# Designing a minibinder for a glyoxalase-family protein

The target is an Actinomycetes protein of the glyoxalase/bleomycin resistance/dioxygenase family. Its site is a set of strands bearing hydrophobic and polar side chains, bordered by loops with several acidic residues.

Target sequence: MHRSRLHVVLIDSPPDVADAGVAFWGAVIGREPQPEPGTPFTVLAPLGAGQVLAHQRLQDGPPRIHLDVETDDTAAEVARVERLGATKLSEQEDGCVQLRDPTGLVFCVVPVQSPDFDEYANTWP

Starting binder, a helical minibinder of 67 residues: SNEEDQRDYDFLVFIFFLWLRYYRNQGYSVEEAKEKFARFLQDKLDKGRISQEVFDRMMEKVEEQRQ

Predicted starting complex, target first:
């Protein structure tokens, strides 16, 4: 038995257009972007159920969306999503596991990192 | 205040995990990423953006990673 929930949605932009991406999505959402100085991260909006929409400046690569699933038991959650059709791509010793969904979309399973996990997480048998 | 400190801490924990992945994806070790984050935290403390209590708590969290 363990718990998980979708937590972070990242809008990833290539470095040369990242500022434009932040400004665009801030305007679309109607909220002032909240960059964290000294990092590649900008908070764009809270979403429902304690989820966070943020922007990440990439080092390279195309624009993409990246999803993080937060869990209190990484091994159990990885096993669960593998049974659902995910393929494990890498395991990092910092606790992050990168996977691909059945259609090829890359996402991560990450350890608990939010104060509201207990409030929003689903419990799995 | 305690409430402001808790909000600052919670936000830094969130940023720290994104930070670890960001630098690991560039080929840095976890220890190198932690060192960079410690310098980031020190800069925030020096600029008065976080309290000493938040800094100390967050440094403890950083040192616990990979135990």
């Amino acid at each position: 038995m363990h718990r998980s929930r979708l937590h972070v949605v990242l809008i990833d932009s290539p470095p040369d257009v990242a500022d434009a991406g932040v400004a665009f999505w801030g305007a679309v959402i109607g909220r002032e972007p909240q960059p964290e100085p000294g990092t590649p991260f900008t908070v764009l909006a809270p979403l429902g159920a304690g989820q966070v929409l943020a922007h990440q400046r990439l080092q390279d690569g195309p624009p993409r969306i990246h999803l993080d699933v937060e869990t209190d038991d990484t091994a159990a959650e990885v096993a669960r999503v593998e049974r659902l059709g995910a393929t494990k791509l890498s395991e990092q010793e910092d606790g992050c596991v990168q996977l691909r969904d059945p259609t090829g979309l890359v996402f991560c399973v990450v350890p608990v990192q939010s104060p509201d996990f207990d409030e929003y997480a689903n419990t799995w048998p | 205040s305690n409430e402001e400190d808790q909000r600052d801490y919670d936000f830094l924990v969130f940023i720290f995990f994104l930070w670890l992945r960001y630098y690991r994806n560039q080929g840095y070790s976890v220890e190198e990423a932690k060192e960079k984050f410690a310098r980031f935290l020190q800069d925030k403390l020096d600029k008065g953006r976080i309290s000493q209590e938040v800094f100390d708590r967050m440094m403890e969290k950083v040192e616990e990673q990979r135990q």

All structures here are computed, and each effect comes from comparing modelled interfaces rather than from measurement. Each variant is made from and compared with the working design, the best so far. Residues belong to the binder unless marked as the target's.

## The first helix and the target's strands

What does Leu20Ile/Arg21Glu/Tyr22Phe/Lys44Arg do? Arg21 and Lys44 form salt bridges with target Asp68 and Glu36, Tyr22 hydrogen-bonds to target Gln59, and Leu20 touches target Asp94.

Predicted affinity falls sharply, and the binder has no reliable placement. A glutamate would probably repel target Asp68, and phenylalanine lacks tyrosine's hydrogen-bonding hydroxyl.

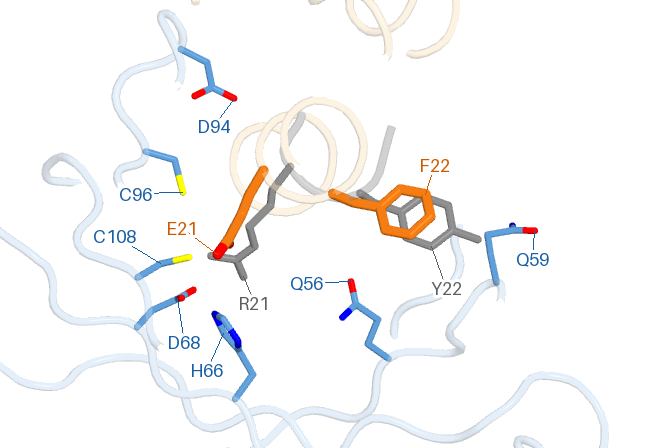
Tyr22Phe and Arg21Glu overlaid on the earlier pose near target Gln59 and Asp68, with old side chains gray, new ones orange and target residues blue. Dashes in these pictures mark polar contacts in a single prediction; the text follows the consensus of the predictions, so the two can differ.

How about Ile15Leu/Phe17Pro/Asn25Gln/Gln42Arg? Ile15 rests on target Phe41 and Phe17 on target Gln113; the others make no lasting contact.

This is predicted to weaken binding. Both contacts survive, but Arg24 loses its hydrogen bond to target Gln92, perhaps because proline distorts the helix.

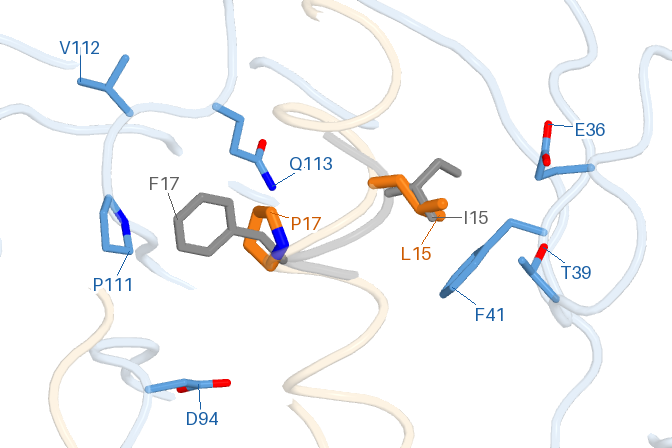
Ile15Leu and Phe17Pro beside target Phe41 and Gln113.

What follows from Phe14Thr/Leu20His/Arg66Asn? Phe14 sits against target His7, Val8 and Val52, Leu20 meets target Asp94, and Arg66 grazes target Glu93.

Predicted affinity decreases greatly, leaving the pose uncertain. Threonine is probably too small and polar to cover the valines.

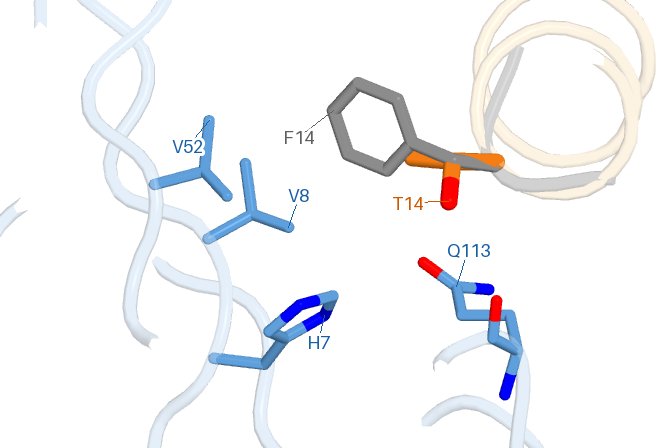
Phe14Thr overlaid on the earlier pose near target His7, Val8 and Val52.

How does Glu4Ser/Gln6Glu/Phe11Arg/Ile15Leu fare? Only Phe11, on target Glu36 and Val43, and Ile15, on target Phe41, make steady contacts.

Binding is predicted to be much weaker. Arg11 gains a salt bridge to target Glu36 and a hydrogen bond to the target's Gln34 backbone, while Val13 leaves target Gln113. The new polar links may not repay the lost aromatic packing.

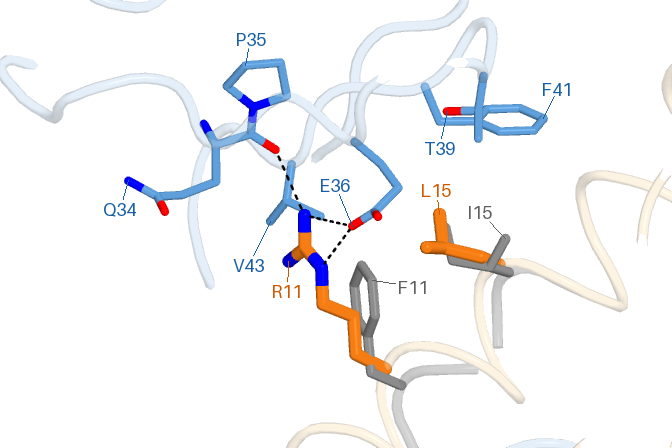
Phe11Arg and Ile15Leu with target Gln34, Glu36 and Phe41.

What does Phe14Trp do alone, replacing the ring that meets target His7, Val8 and Val52?

It is predicted to strengthen binding and joins the working design. Trp14 gives up target His7 but keeps both valines and adds target Val43, Ala54 and Gln113. Its larger ring probably fills this mostly hydrophobic patch better.

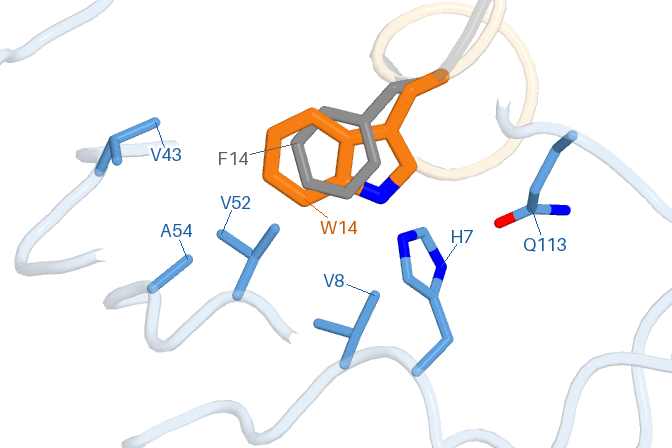
Phe14Trp among target Val8, Val43, Val52 and Ala54.

## The hydrophobic patch and its polar neighbors

What happens with Phe11His/Trp14Tyr/Arg21Asn/Arg24Asn? Both rings touch target Val43, while Arg21 and Arg24 pair with target Asp68 and Asp94.

Predicted affinity drops steeply, and no dependable pose emerges. Asparagine cannot form salt bridges, and the smaller rings likely bury less hydrophobic surface.

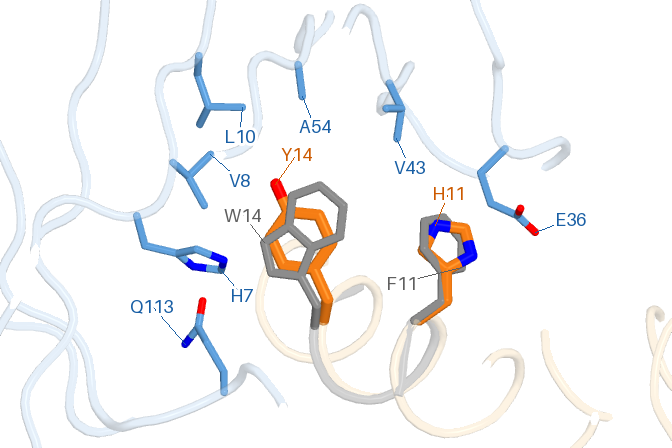
Trp14Tyr and Phe11His overlaid on the earlier pose near target Val8, Glu36 and Val43.

And Leu18Val/Tyr22Phe/Phe40Trp? Leu18 touches target Phe41, Tyr22 hydrogen-bonds to target Gln59, and Phe40, on the second helix, lies along target Glu36, Gly38 and Thr39.

The set is predicted to weaken binding greatly, with the placement unresolved. Valine's shorter reach, the missing hydroxyl or tryptophan's bulk could each contribute.

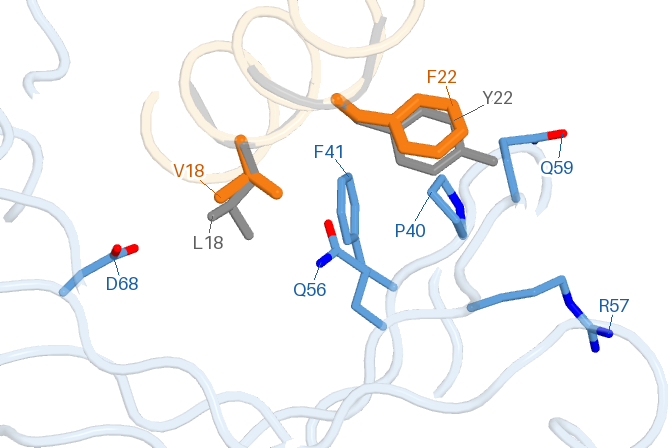
Tyr22Phe and Leu18Val overlaid on the earlier pose near target Phe41 and Gln59.

What comes of Trp14Ile/Gln26Phe/Gln67Lys? Trp14 covers the valine patch, Gln26 meets target Gln59, and Gln67 brushes target Glu93.

A large loss of predicted affinity follows, without a trustworthy pose. Isoleucine presumably cannot span the patch, and phenylalanine may suit the polar edge poorly.

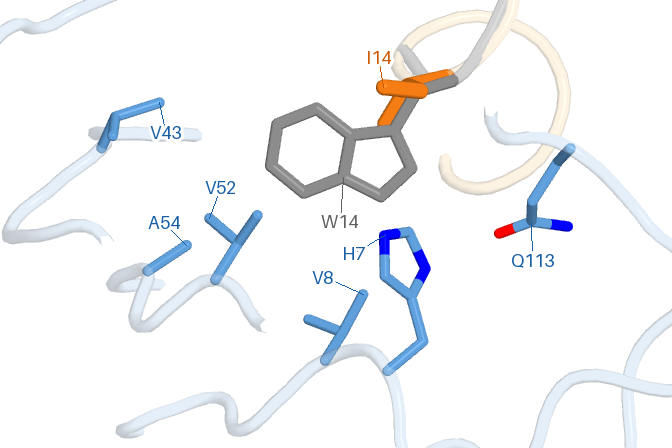
Trp14Ile overlaid on the earlier pose near target Val8, Val43 and Val52.

Where does Trp14Phe/Phe17Tyr/Gln26Asn/Phe40Tyr lead? Besides the valine patch, the old residues touch target Pro111 and Gln113 (Phe17), target Gln59 (Gln26) and the target's Glu36 loop (Phe40).

Predicted affinity decreases markedly. Tyr40 hydrogen-bonds to target Glu36, but Phe14 reaches only target His7 and Val8, and Arg24 loses its hydrogen bond to target Gln92. Reduced coverage of the patch is a likely cause, though it may not explain so large a drop.

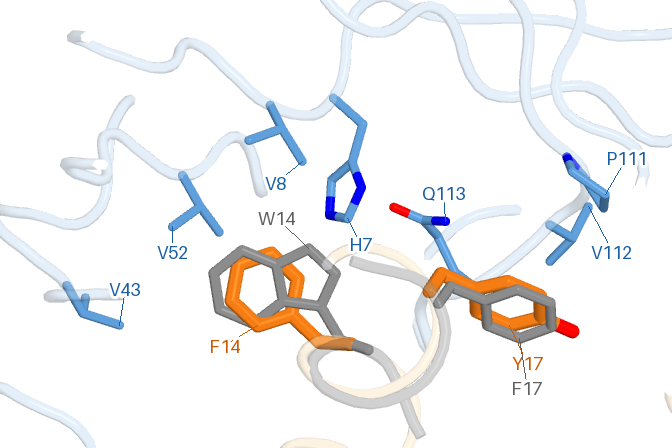
Trp14Phe and Phe17Tyr with target His7, Val8 and Gln113.

What about Asn2Glu/Trp14Phe/Trp19Tyr/Tyr23Leu? Trp14 lies on the valines and Trp19 on target Thr39; the other two lack steady contacts.

Much weaker binding is predicted, and the pose is unreliable. Shrinking both tryptophans may remove too much packing.

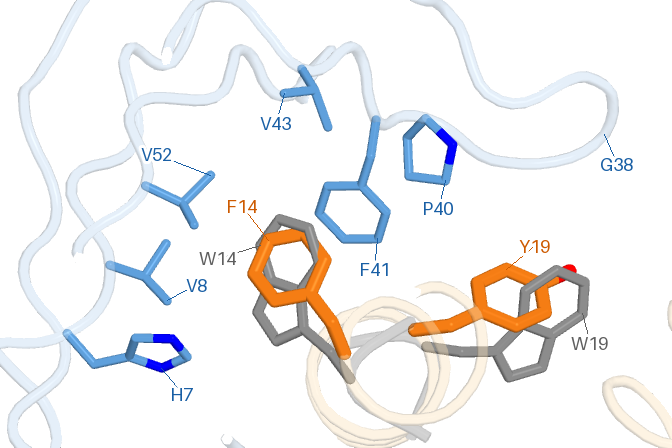
Trp14Phe and Trp19Tyr near target Val8, Gly38 and Phe41.

## The loops around the site

How does Asp10Glu/Leu18Gln/Glu64Gln compare? Asp10 touches target Pro115 and Leu18 target Phe41, while Glu64 has no regular target partner.

Predicted affinity is far lower, and the binder sits differently. Glu10 now meets target Thr39 and Pro40, and Gln18 only skims target Glu36 and Val43. A polar residue at 18 may be a poor partner for target Phe41.

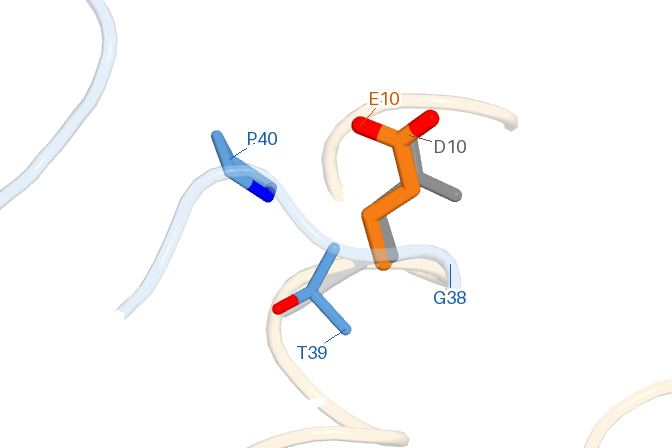
Asp10Glu near target Thr39 and Pro40, with the old binder overlaid on the new pose.

What is the effect of Asp10Ile/Val13Ser/Phe17Leu/Leu18Val? The first three line the target stretch from Pro111 to Pro115, Val13 only lightly, and Leu18 meets target Phe41.

These mutations are predicted to weaken binding severely, and no clear pose remains. Three side chains shrink, plausibly loosening the helix's fit.

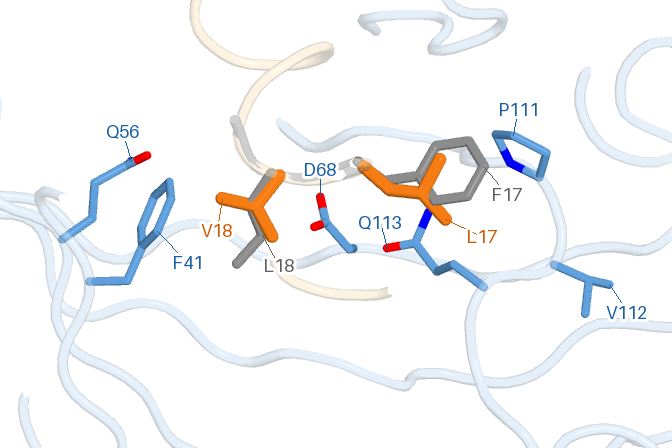
Phe17Leu and Leu18Val overlaid on the earlier pose near target Phe41, Pro111 and Gln113.

What does Phe17Tyr/Val30Phe/Arg66Gly bring? Phe17 contacts target Pro111 and Gln113, while Val30 and, faintly, Arg66 touch target Glu93.

Predicted affinity increases, and all three mutations are carried forward. Tyr17 and Phe30 both add target Asp94, and Gly66 makes no steady contact. Arg24 trades its bonds to target Gln92 and Asp94 for a salt bridge with target Glu93, and Asn25 hydrogen-bonds to target Gln92. Fuller packing around this acidic loop may explain the gain, though no mutation is isolated.

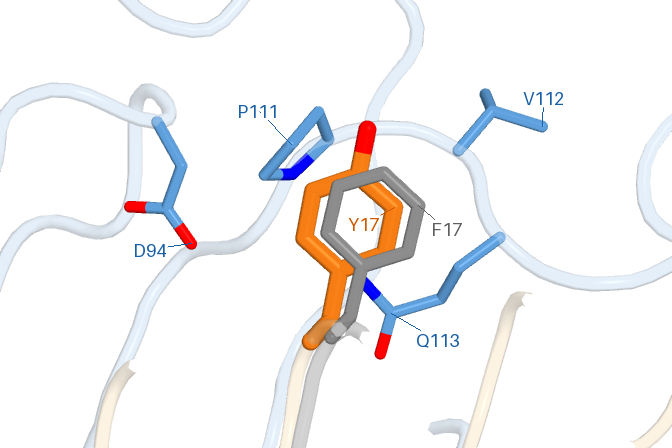
Phe17Tyr with target Asp94, Pro111 and Gln113.

How does Trp19Phe/Tyr28Ser/Glu60Arg behave, when only Trp19, on target Thr39, has a steady contact?

Binding is predicted to weaken. Phe19 keeps that contact, but Trp14 loses target Ala54 and Tyr17 loses target Pro111, suggesting a small shift of the helix.

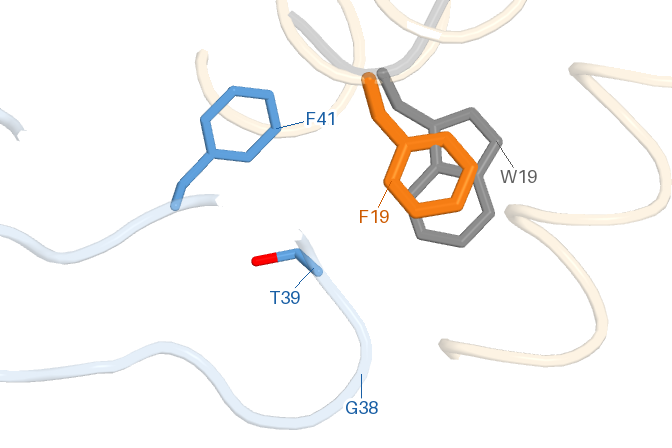
Trp19Phe beside target Gly38, Thr39 and Phe41.

What results from Trp14Phe/Ile15Leu/Tyr17Phe/Asn25Gln? In order, the old residues meet the valine patch, target Phe41, target Asp94, Pro111 and Gln113 together, and target Gln92.

Predicted affinity decreases. Leu15 adds target Glu36 and Thr39, but Phe14 retains only target Val8 and Val52, Phe17 loses target Pro111, and the hydrogen bond from position 25 disappears. The losses apparently outweigh the additions.

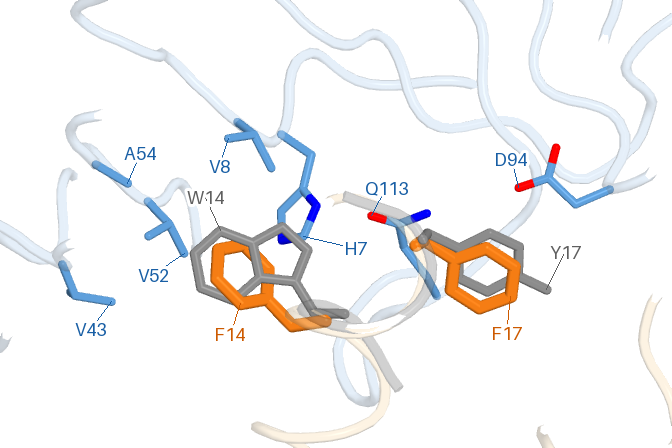
Trp14Phe and Tyr17Phe with target Val8, Val52, Asp94 and Gln113.

What does Trp19Phe do by itself, at the contact with target Thr39?

It is predicted to weaken binding. Phe19 still touches the threonine, while Trp14 gains target His7 and again loses target Ala54. The larger ring at 19 may therefore help seat the helix over the patch.

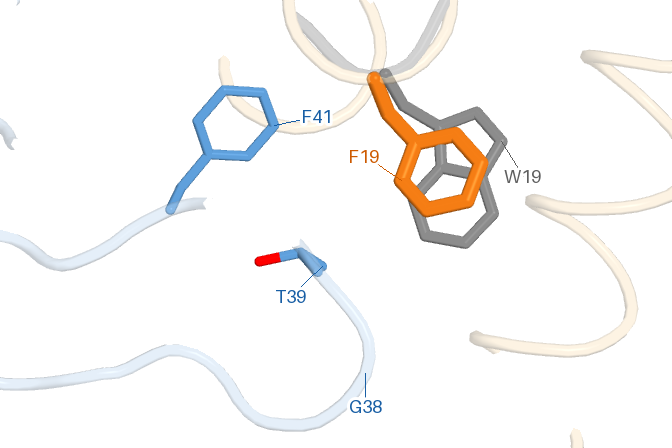
Trp19Phe with target Thr39 and Phe41.

How does Phe16Met/Leu20Ile/Gln26Asn/Phe40Tyr fare? Phe16 has no steady contact, Leu20 touches target Asp94, Gln26 target Gln59, and Phe40 the target's Glu36 loop.

The variant is predicted to strengthen binding and becomes the working design. Tyr40 adds a hydrogen bond to target Glu36 and Asn26 keeps target Gln59, although Ile20 only grazes the target and Asn25 loses its bond to target Gln92. The new hydroxyl may help, but the same bond appeared in a much poorer variant lacking Trp14, so it is not sufficient alone.

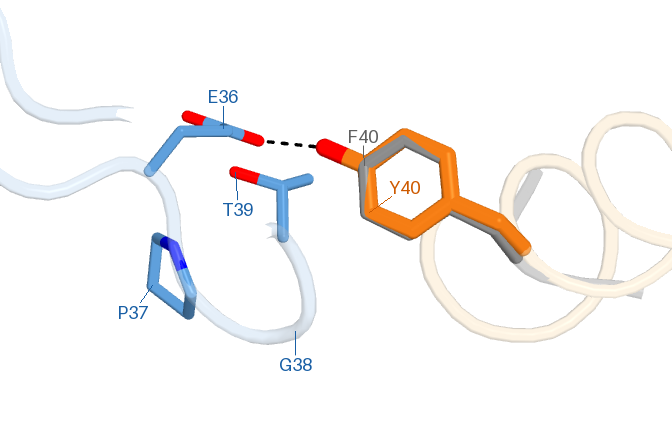
Phe40Tyr beside target Glu36 and Thr39.

What happens with Phe11Tyr/Tyr17Glu/Trp19Val/Phe30Tyr? Phe11 rests on target Glu36 and Trp19 on target Thr39, while Tyr17 and Phe30 share target Asp94.

Predicted affinity decreases sharply, and the binder cannot be placed with confidence. Glu17 may be repelled by target Asp94, and valine removes most of the bulk at 19.

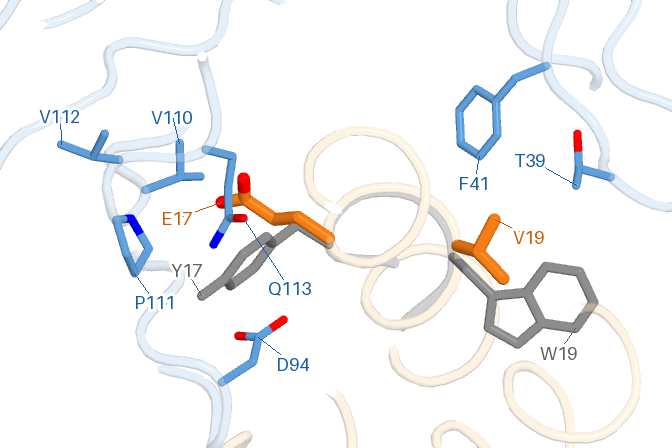
Tyr17Glu and Trp19Val overlaid on the earlier pose near target Thr39, Asp94 and Gln113.

## The whole interface

The best design carries Phe14Trp/Phe16Met/Phe17Tyr/Leu20Ile/Gln26Asn/Val30Phe/Phe40Tyr/Arg66Gly. Its interface is modelled with confidence, and its predicted affinity is far above the starting binder's.

Final sequence: SNEEDQRDYDFLVWIMYLWIRYYRNNGYSFEEAKEKFARYLQDKLDKGRISQEVFDRMMEKVEEQGQ

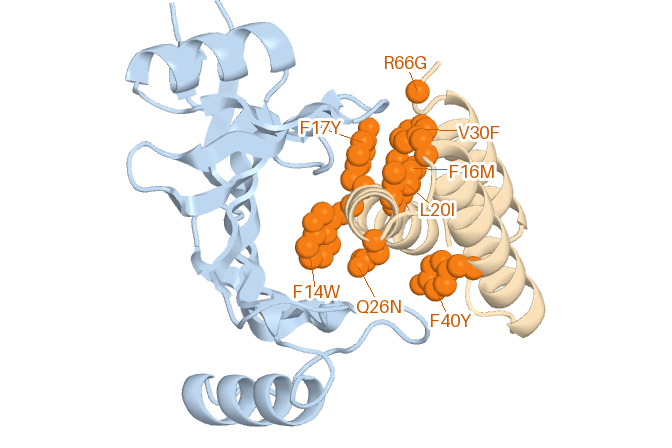
The final complex, with the target pale blue, the binder pale orange and side chains that differ from the start as orange spheres.

What does this target want from a binder? The predictions favor a helix that lays large hydrophobic side chains across the site. The clearest evidence is for tryptophan over phenylalanine at 14, on the target's valines, and at 19, on target Thr39, since both were compared singly.

Evidence elsewhere comes from combined mutations. It favors keeping Phe11 on target Glu36, Ile15 and Leu18 on target Phe41, and the Tyr22 hydroxyl on target Gln59. Arg21, Arg24 and Lys44 supply positive charge for target Asp68, Glu93 and Glu36, while the rings of Tyr17, Phe30 and Tyr40 cover the acidic loops.

The predictions disfavor variants with smaller side chains at 14, 18 or 19, polar replacements at 11 or 18, acidic residues at 17 or 21, or proline within the first helix.